Student: What are the two sequences?

Tutor: The target is a mitochondrial import inner membrane translocase subunit from Adineta ricciae, or possibly one domain of it: MSLEPGKLDVSQRRQIMTTVQQQLAIQMAQELLQKLSDKCFKACVPKPGGTLSSSEQKCIGQCSDRYMEAWNIVSRAYGERIKREQQRQ

The starting design is a minibinder of 94 residues: SSEPEIKARYQLLAIVLKRMLRKMPPKKRKAILKRAKKQLKKIKSLSELRDFFASLFQQIRQTGPSDSDEEYDDVEEFVDEVVKVLKRILKRRR

The two are predicted to dock like this:
């Protein structure tokens, strides 16, 4: 038996919104990982082959740290803006 | 993409995962890894591995970084297992 949209209660609507938000967050994480992988792979791994060398692993670590730091800054700023908009209701 | 490029890209992601896990508070890290280890056993394709990385990455990012001097043996063991799963998937594609 499927639920009709007009018959959802508050708890069911909240759960659907939470699920959608989680799926969007995972999709955004996939896009970040793709972008990070493309950028750091190009910068650190000129000839892909067997096992990544120690210098390549160090390069990847430093490259990925920069992208993760920037992403955390953007995510925090976005969260602060959402809070201000909710307070202005 | 060629198999060596695919292998290198997932090895890159494993390194990133390792660094993020080392920055987590130990209690939260242990809880996430317990769940992730069970999920990892069920992964049989690159598509599933990609989705696993994205889901795990999001969970770790929500926690945020902290300074920790705790031992990281659990992280090393987990990442080694991720690499083993990757190699198993690539063998099956041949």
């Amino acid at each position: 038996m499927s639920l009709e949209p007009g018959k959802l209660d508050v708890s069911q609507r909240r759960q659907i919104m939470t699920t959608v938000q989680q799926q969007l967050a995972i999709q955004m994480a996939q896009e970040l990982l793709q972008k990070l992988s493309d950028k750091c792979f190009k910068a650190c791994v000129p000839k892909p082959g067997g096992t990544l060398s120690s210098s390549e692993q160090k390069c990847i670590g430093q490259c990925s740290d920069r992208y993760m730091e920037a992403w955390n800054i953007v995510s925090r700023a976005y969260g602060e803006r959402i809070k201000r908009e909710q307070q202005r209701q | 993409s060629s198999e060596p490029e695919i292998k290198a890209r997932y090895q890159l992601l494993a390194i990133v995962l390792k660094r993020m896990l080392r920055k987590m508070p130990p209690k939260k890290r242990k809880a996430i890894l317990k769940r992730a280890k069970k999920q990892l056993k069920k992964i049989k394709s690159l598509s599933e591995l990609r989705d696993f990385f994205a889901s795990l990455f999001q969970q770790i990012r929500q926690t945020g970084p902290s300074d920790s001097d705790e031992e990281y043996d659990d992280v090393e063991e987990f990442v080694d297992e991720v690499v083993k799963v990757l190699k198993r998937i690539l063998k099956r594609r041949r």

Student: Where does the binder sit?

Tutor: Along the target's helices and an adjoining loop. Binder helix 1 runs from target F41 and loop residue L52, past I60, to D65 and M68. Binder helix 3 covers the area around target A29, Q30, L32 and L33. Every structure and binding effect here is inferred by computation, not observed.

Student: What does F53G do in binder helix 3?

Tutor: It is expected to make little difference, so the starting design stays the running best. F53 only grazes target L33, as does the glycine. Near the binder's N-terminus, P4, K7 and Q11 pick up contacts with target loop residues G49, G50 and T51, for no net benefit. The ring seems to contribute little to this interface.

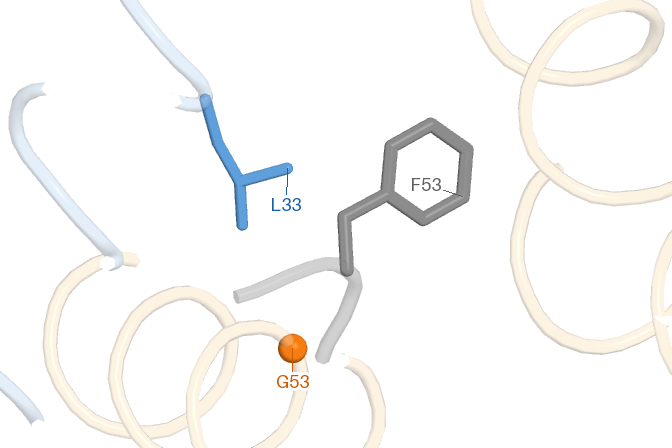
F53G beside target L33, with the old side chain in gray, the new one in orange and target residues in blue. Only one of the repeated predictions is pictured each time, with dashes for its possible hydrogen bonds; the text goes by what most predictions agree on, which may be fewer bonds.

Student: And E5L, at the start of helix 1?

Tutor: That swap is expected to hurt badly, and it is dropped. E5 lies against target F41. Leucine might look a natural partner for an aromatic ring, but the mutant has no reliable predicted placement on the target, so there are no new contacts to explain the loss.

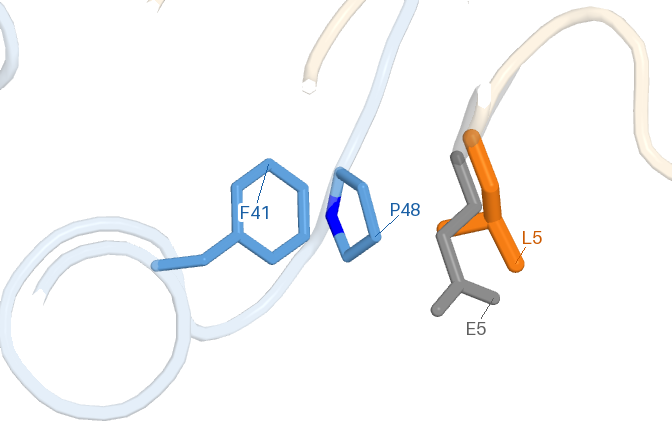
E5L with target F41 and P48.

Student: How does F57I fare in helix 3?

Tutor: The prediction hardly moves, and F57 stays. The phenylalanine reaches across target A29, L32, L33 and M68, while isoleucine keeps only L33. The contacts don't explain why giving up so much of this hydrophobic patch costs so little.

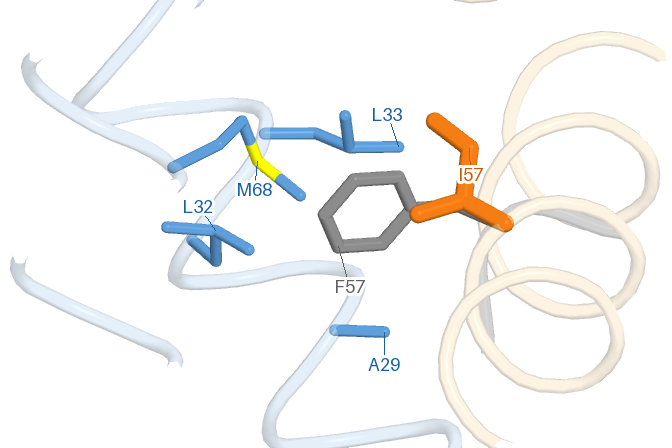
F57I with target A29, L32, L33 and M68.

Student: What about M20I in helix 1?

Tutor: It is expected to hurt, so the binder keeps M20. Both side chains rest on target M68, which leaves the cause unclear. One possibility is that flexible, unbranched methionine settles against its neighbor more easily than isoleucine, which branches close to the backbone.

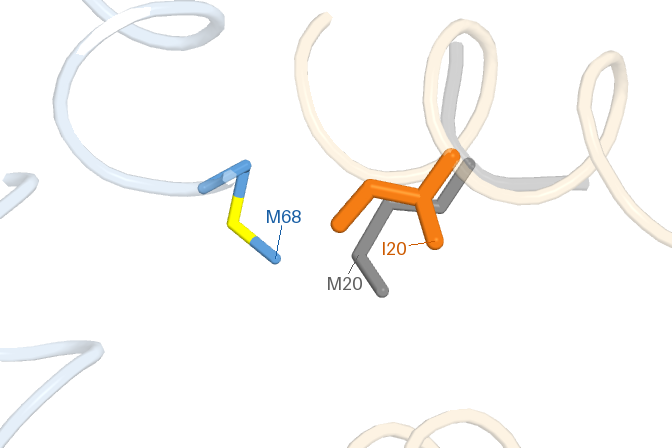
M20I next to target M68.

Student: What happens with I15V, on the same helix?

Tutor: This swap is expected to help, and the mutant becomes the running best. Valine is shorter by a carbon but still meets target Q57 and I60. Elsewhere, binder R19 adds packing against target D65 and binder R61 against target S75, while binder L12 loses touch with target S37. The smaller side chain may let the helix seat more comfortably.

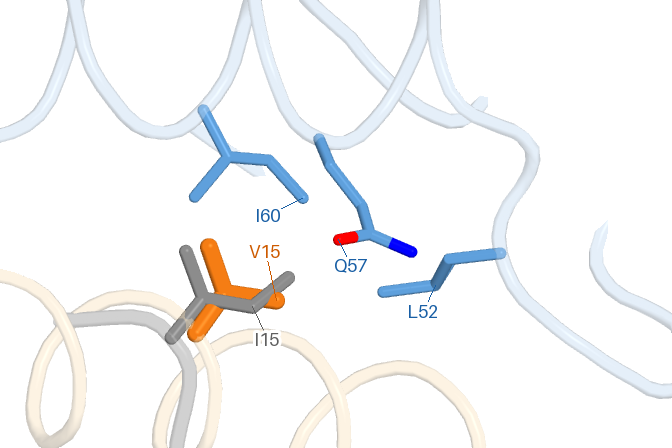
I15V among target L52, Q57 and I60.

Student: And L12F, one helical turn away?

Tutor: The predictions say it should hurt, so L12 stays. Leucine sits against target C40, F41 and I60, and phenylalanine keeps those and adds L36. However, binder R9 loses its hydrogen bond to target S37 and its salt bridge with D38, and binder F57 leaves target W71. The ring may be bulky enough to shift the binder, gaining local contact at its neighbors' expense.

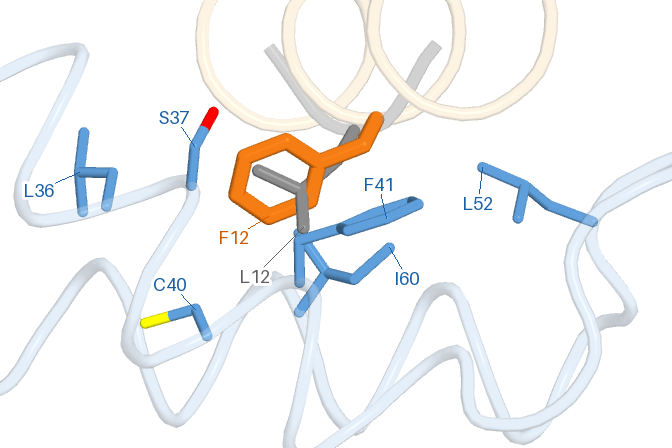
L12F surrounded by target L36, S37, C40, F41, L52 and I60.

Student: What does R35K do in helix 2?

Tutor: No real change is expected, and the running best stands. The swap preserves a positive charge, and neither side chain has a lasting contact with the target. Binder R61 stops packing against target S75, apparently at little cost.

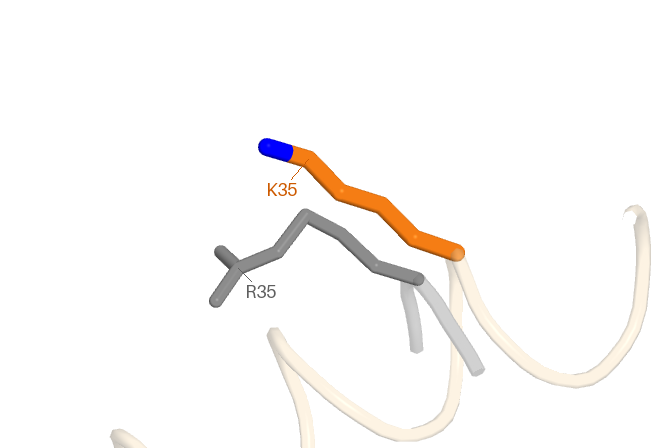
R35K, with no target residue near enough to draw.

Student: How about E5A?

Tutor: Alanine there is expected to hurt a great deal, and it is not kept. Where the binder's glutamate packs against target F41, the short methyl group only brushes F41 and P48. Lost packing could contribute, though it would not readily account for the leucine result.

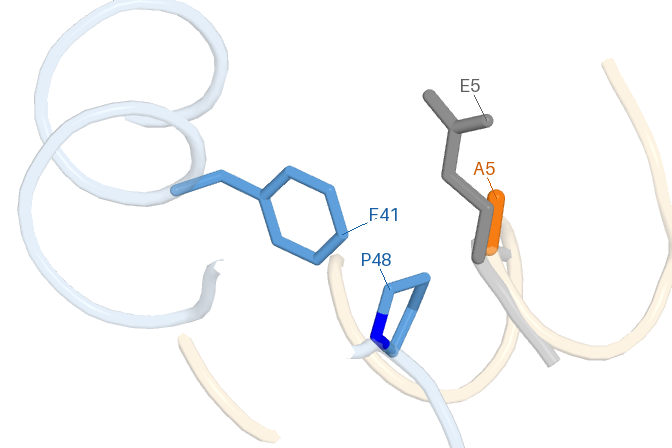
E5A near target F41 and P48.

Student: And E5F?

Tutor: This too is expected to hurt severely, so E5 remains. Phenylalanine keeps the contact with target F41 and adds P48. Binder R9 shifts its packing from F41 to target S37, which binder L12 also touches again. Small, medium and large nonpolar replacements all fare badly, so I infer that glutamate's charge or polarity matters. The contacts show no charged partner to confirm that.

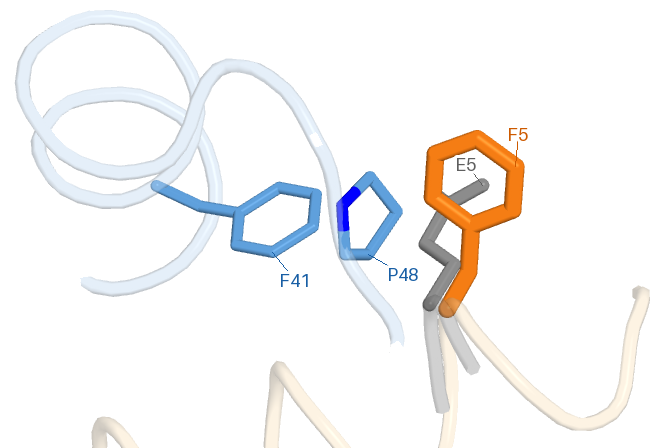
E5F alongside target F41 and P48.

Student: What comes of L13Q in helix 1?

Tutor: It is expected to help, and it joins I15V in the running best. At this stage L13 only skims target L33 and S37. Glutamine packs against L33 and hydrogen-bonds to S37, plausibly suiting a spot where nonpolar and polar surfaces meet.

The surroundings shift too. Binder L12 regains target S37, and binder F57 gains target A29 and L32 while leaving W71. Binder R9 loses its own hydrogen bond to S37, and binder M20 slips off target M68. The new hydrogen bond may therefore be only part of the reason.

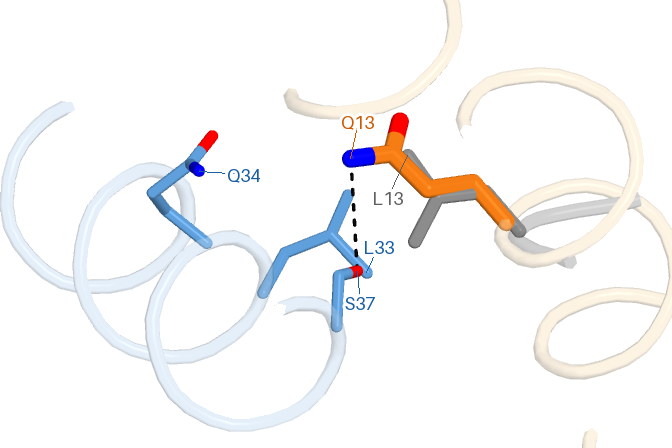
L13Q with target L33, Q34 and S37.

Student: What about R22K, farther along that helix?

Tutor: The expected effect is neutral, and R22 stays. Neither arginine nor lysine holds a contact with the target here, and the charge is the same.

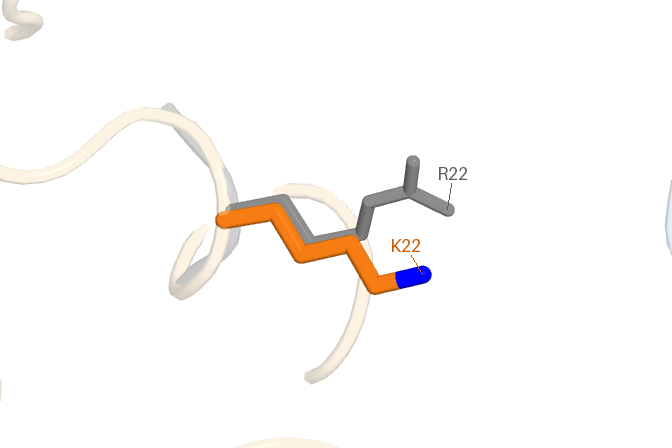
R22K, with no target residue within drawing range.

Student: How does Q58L do in helix 3?

Tutor: It is expected neither to help nor to hurt, so it is not carried forward. Q58 lies against target A25 and A29, and leucine also reaches I26. The chemistry suits that nonpolar surface, but the added contact brings no clear predicted advantage.

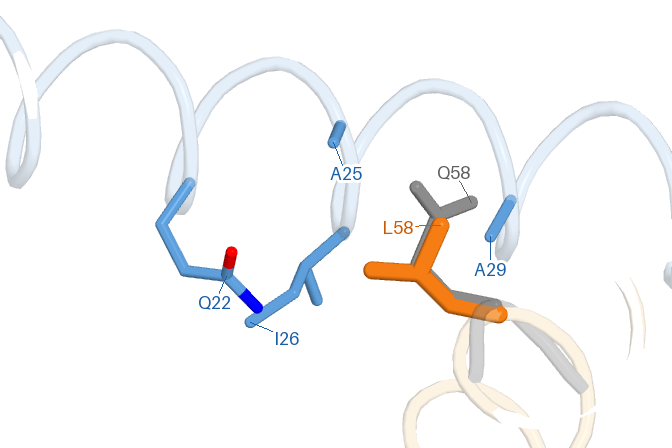
Q58L with target Q22, A25, I26 and A29.

Student: What happens with R19N+R50Q+P65G?

Tutor: Together they are expected to help, and all three enter the running best. In helix 1, R19 packs against target G61 and D65, with a hydrogen bond to the G61 backbone and a salt bridge to D65. The shorter asparagine stays against G61 and hydrogen-bonds to D65. In helix 3, R50 has no stable target contact, while glutamine just grazes target Q30 and L33. Binder position 65, in a loop, stays out of steady contact as either proline or glycine.

Student: Can one of those swaps take the credit?

Tutor: No, because none appears alone. Other contacts also change: binder K18 gains a hydrogen bond to target Q57 and binder M20 returns to target M68, while binder R61 leaves M68 and binder Q13 loses its hydrogen bond to target S37. We can say that, in this combination, a neutral amide beside D65 serves in place of the salt bridge.

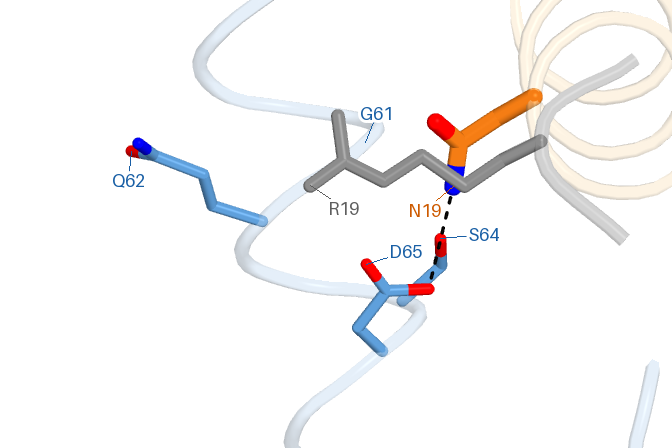
R19N with target G61, Q62, S64 and D65.

Student: What does R22K do on this new background?

Tutor: Again, it is expected to leave binding much the same, and it is set aside. Even with asparagine a turn away at binder position 19, neither side chain engages the target steadily.

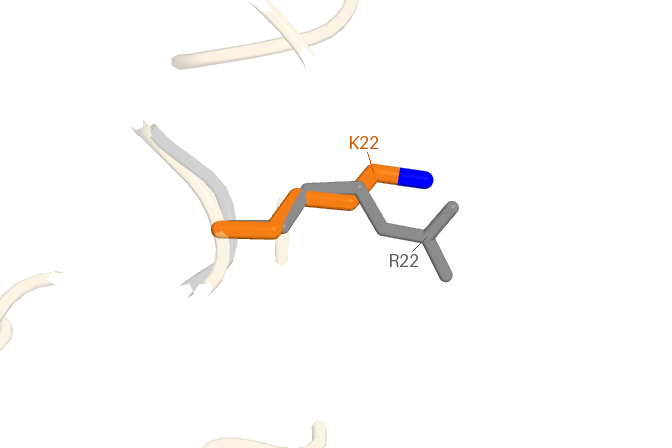
R22K, with no target residue close enough to show.

Student: And S1P+S55T+S68P?

Tutor: Little change is expected from the set, so the running best is unaltered. Binder positions 1 and 68 lie in loops and make no sustained target contact as serine or proline. In helix 3, S55 has none either, and threonine only brushes target I26. Any stiffening from the prolines yields no evident gain in this combination.

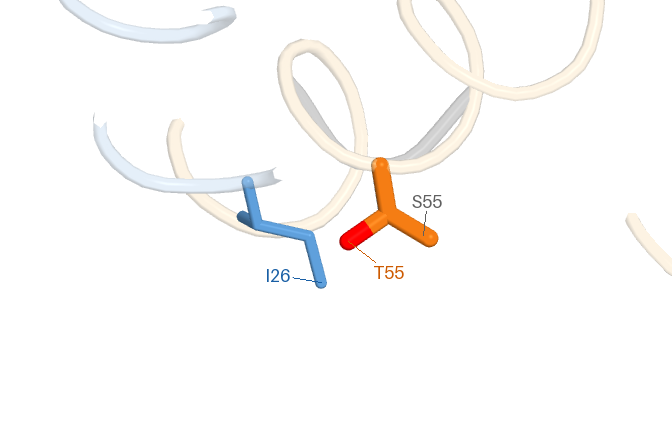
S55T near target I26.

Student: How does Q58L fare on the present running best?

Tutor: Predicted binding again stays about level, and Q58 is retained. Glutamine now rests only on target A29, whereas leucine covers A25, I26 and A29. Binder R61 also gains a hydrogen bond to target N72. The contacts don't reveal why these additions bring no benefit.

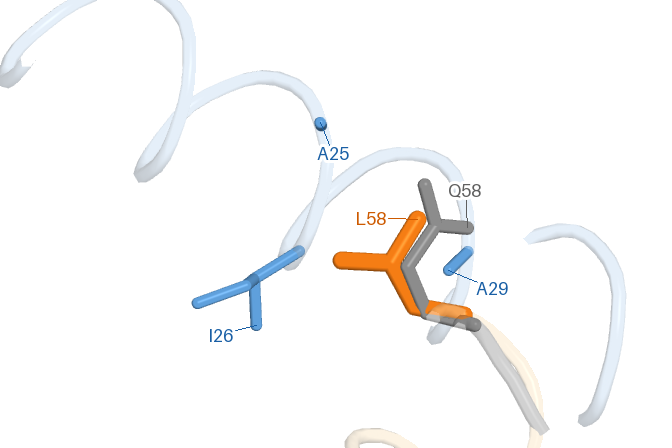
Q58L against target A25, I26 and A29.

Student: What about L90I in helix 4?

Tutor: It is expected to have no appreciable effect, and L90 stays. One hydrophobic side chain replaces another of the same size, and neither is in regular contact with the target.

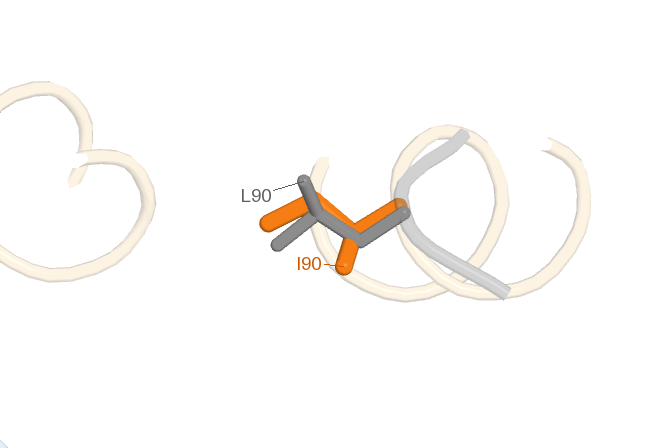
L90I, with no target residue nearby to draw.

Student: Which design comes out best overall?

Tutor: The one carrying L13Q+I15V+R19N+R50Q+P65G. It is predicted to bind far better than the starting design, and its modelled interface is confident: SSEPEIKARYQLQAVVLKNMLRKMPPKKRKAILKRAKKQLKKIKSLSELQDFFASLFQQIRQTGGSDSDEEYDDVEEFVDEVVKVLKRILKRRR

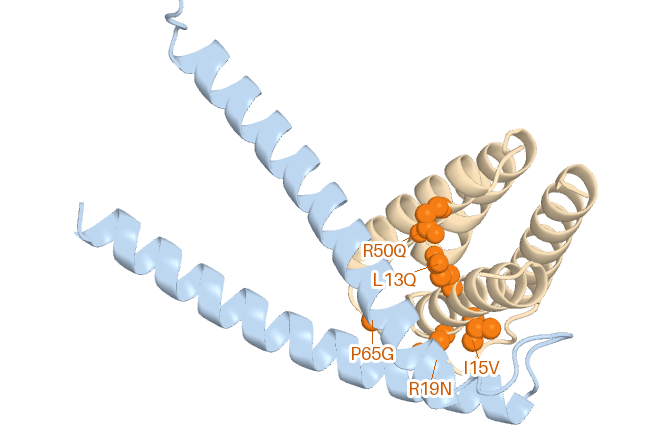
The whole final complex, with the target in pale blue, the binder in pale orange and side chains that differ from the start as orange spheres.

Student: So what does this target want from a binder?

Tutor: The predictions favor a helix 1 with modestly sized nonpolar side chains along its contact face. That means binder L12 against target C40, F41 and I60, V15 against target Q57 and I60, and M20 against target M68. Binder A8 and V16 fill out that face, though neither is varied here.

Around it, they favor polar residues, above all binder E5 beside target F41, and also Q13 beside target L33. The best model has salt bridges from binder R9 to target D38 and from binder K23 to target D65, plus hydrogen bonds from binder K18 to target Q57 and from binder N19 to D65. Their individual worth is untested, and N19 is supported only together with Q50 and G65.

Helix 3 looks more forgiving. Binder F57 covers target A29, L32, L33, L36 and M68, yet isoleucine does about as well in the starting design, and more nonpolar contact from position 58 adds no clear gain.

The predictions argue against nonpolar replacements for E5, phenylalanine at binder position 12 and isoleucine at position 20. They offer little reward for conservative swaps away from the interface, or for extra contact alone.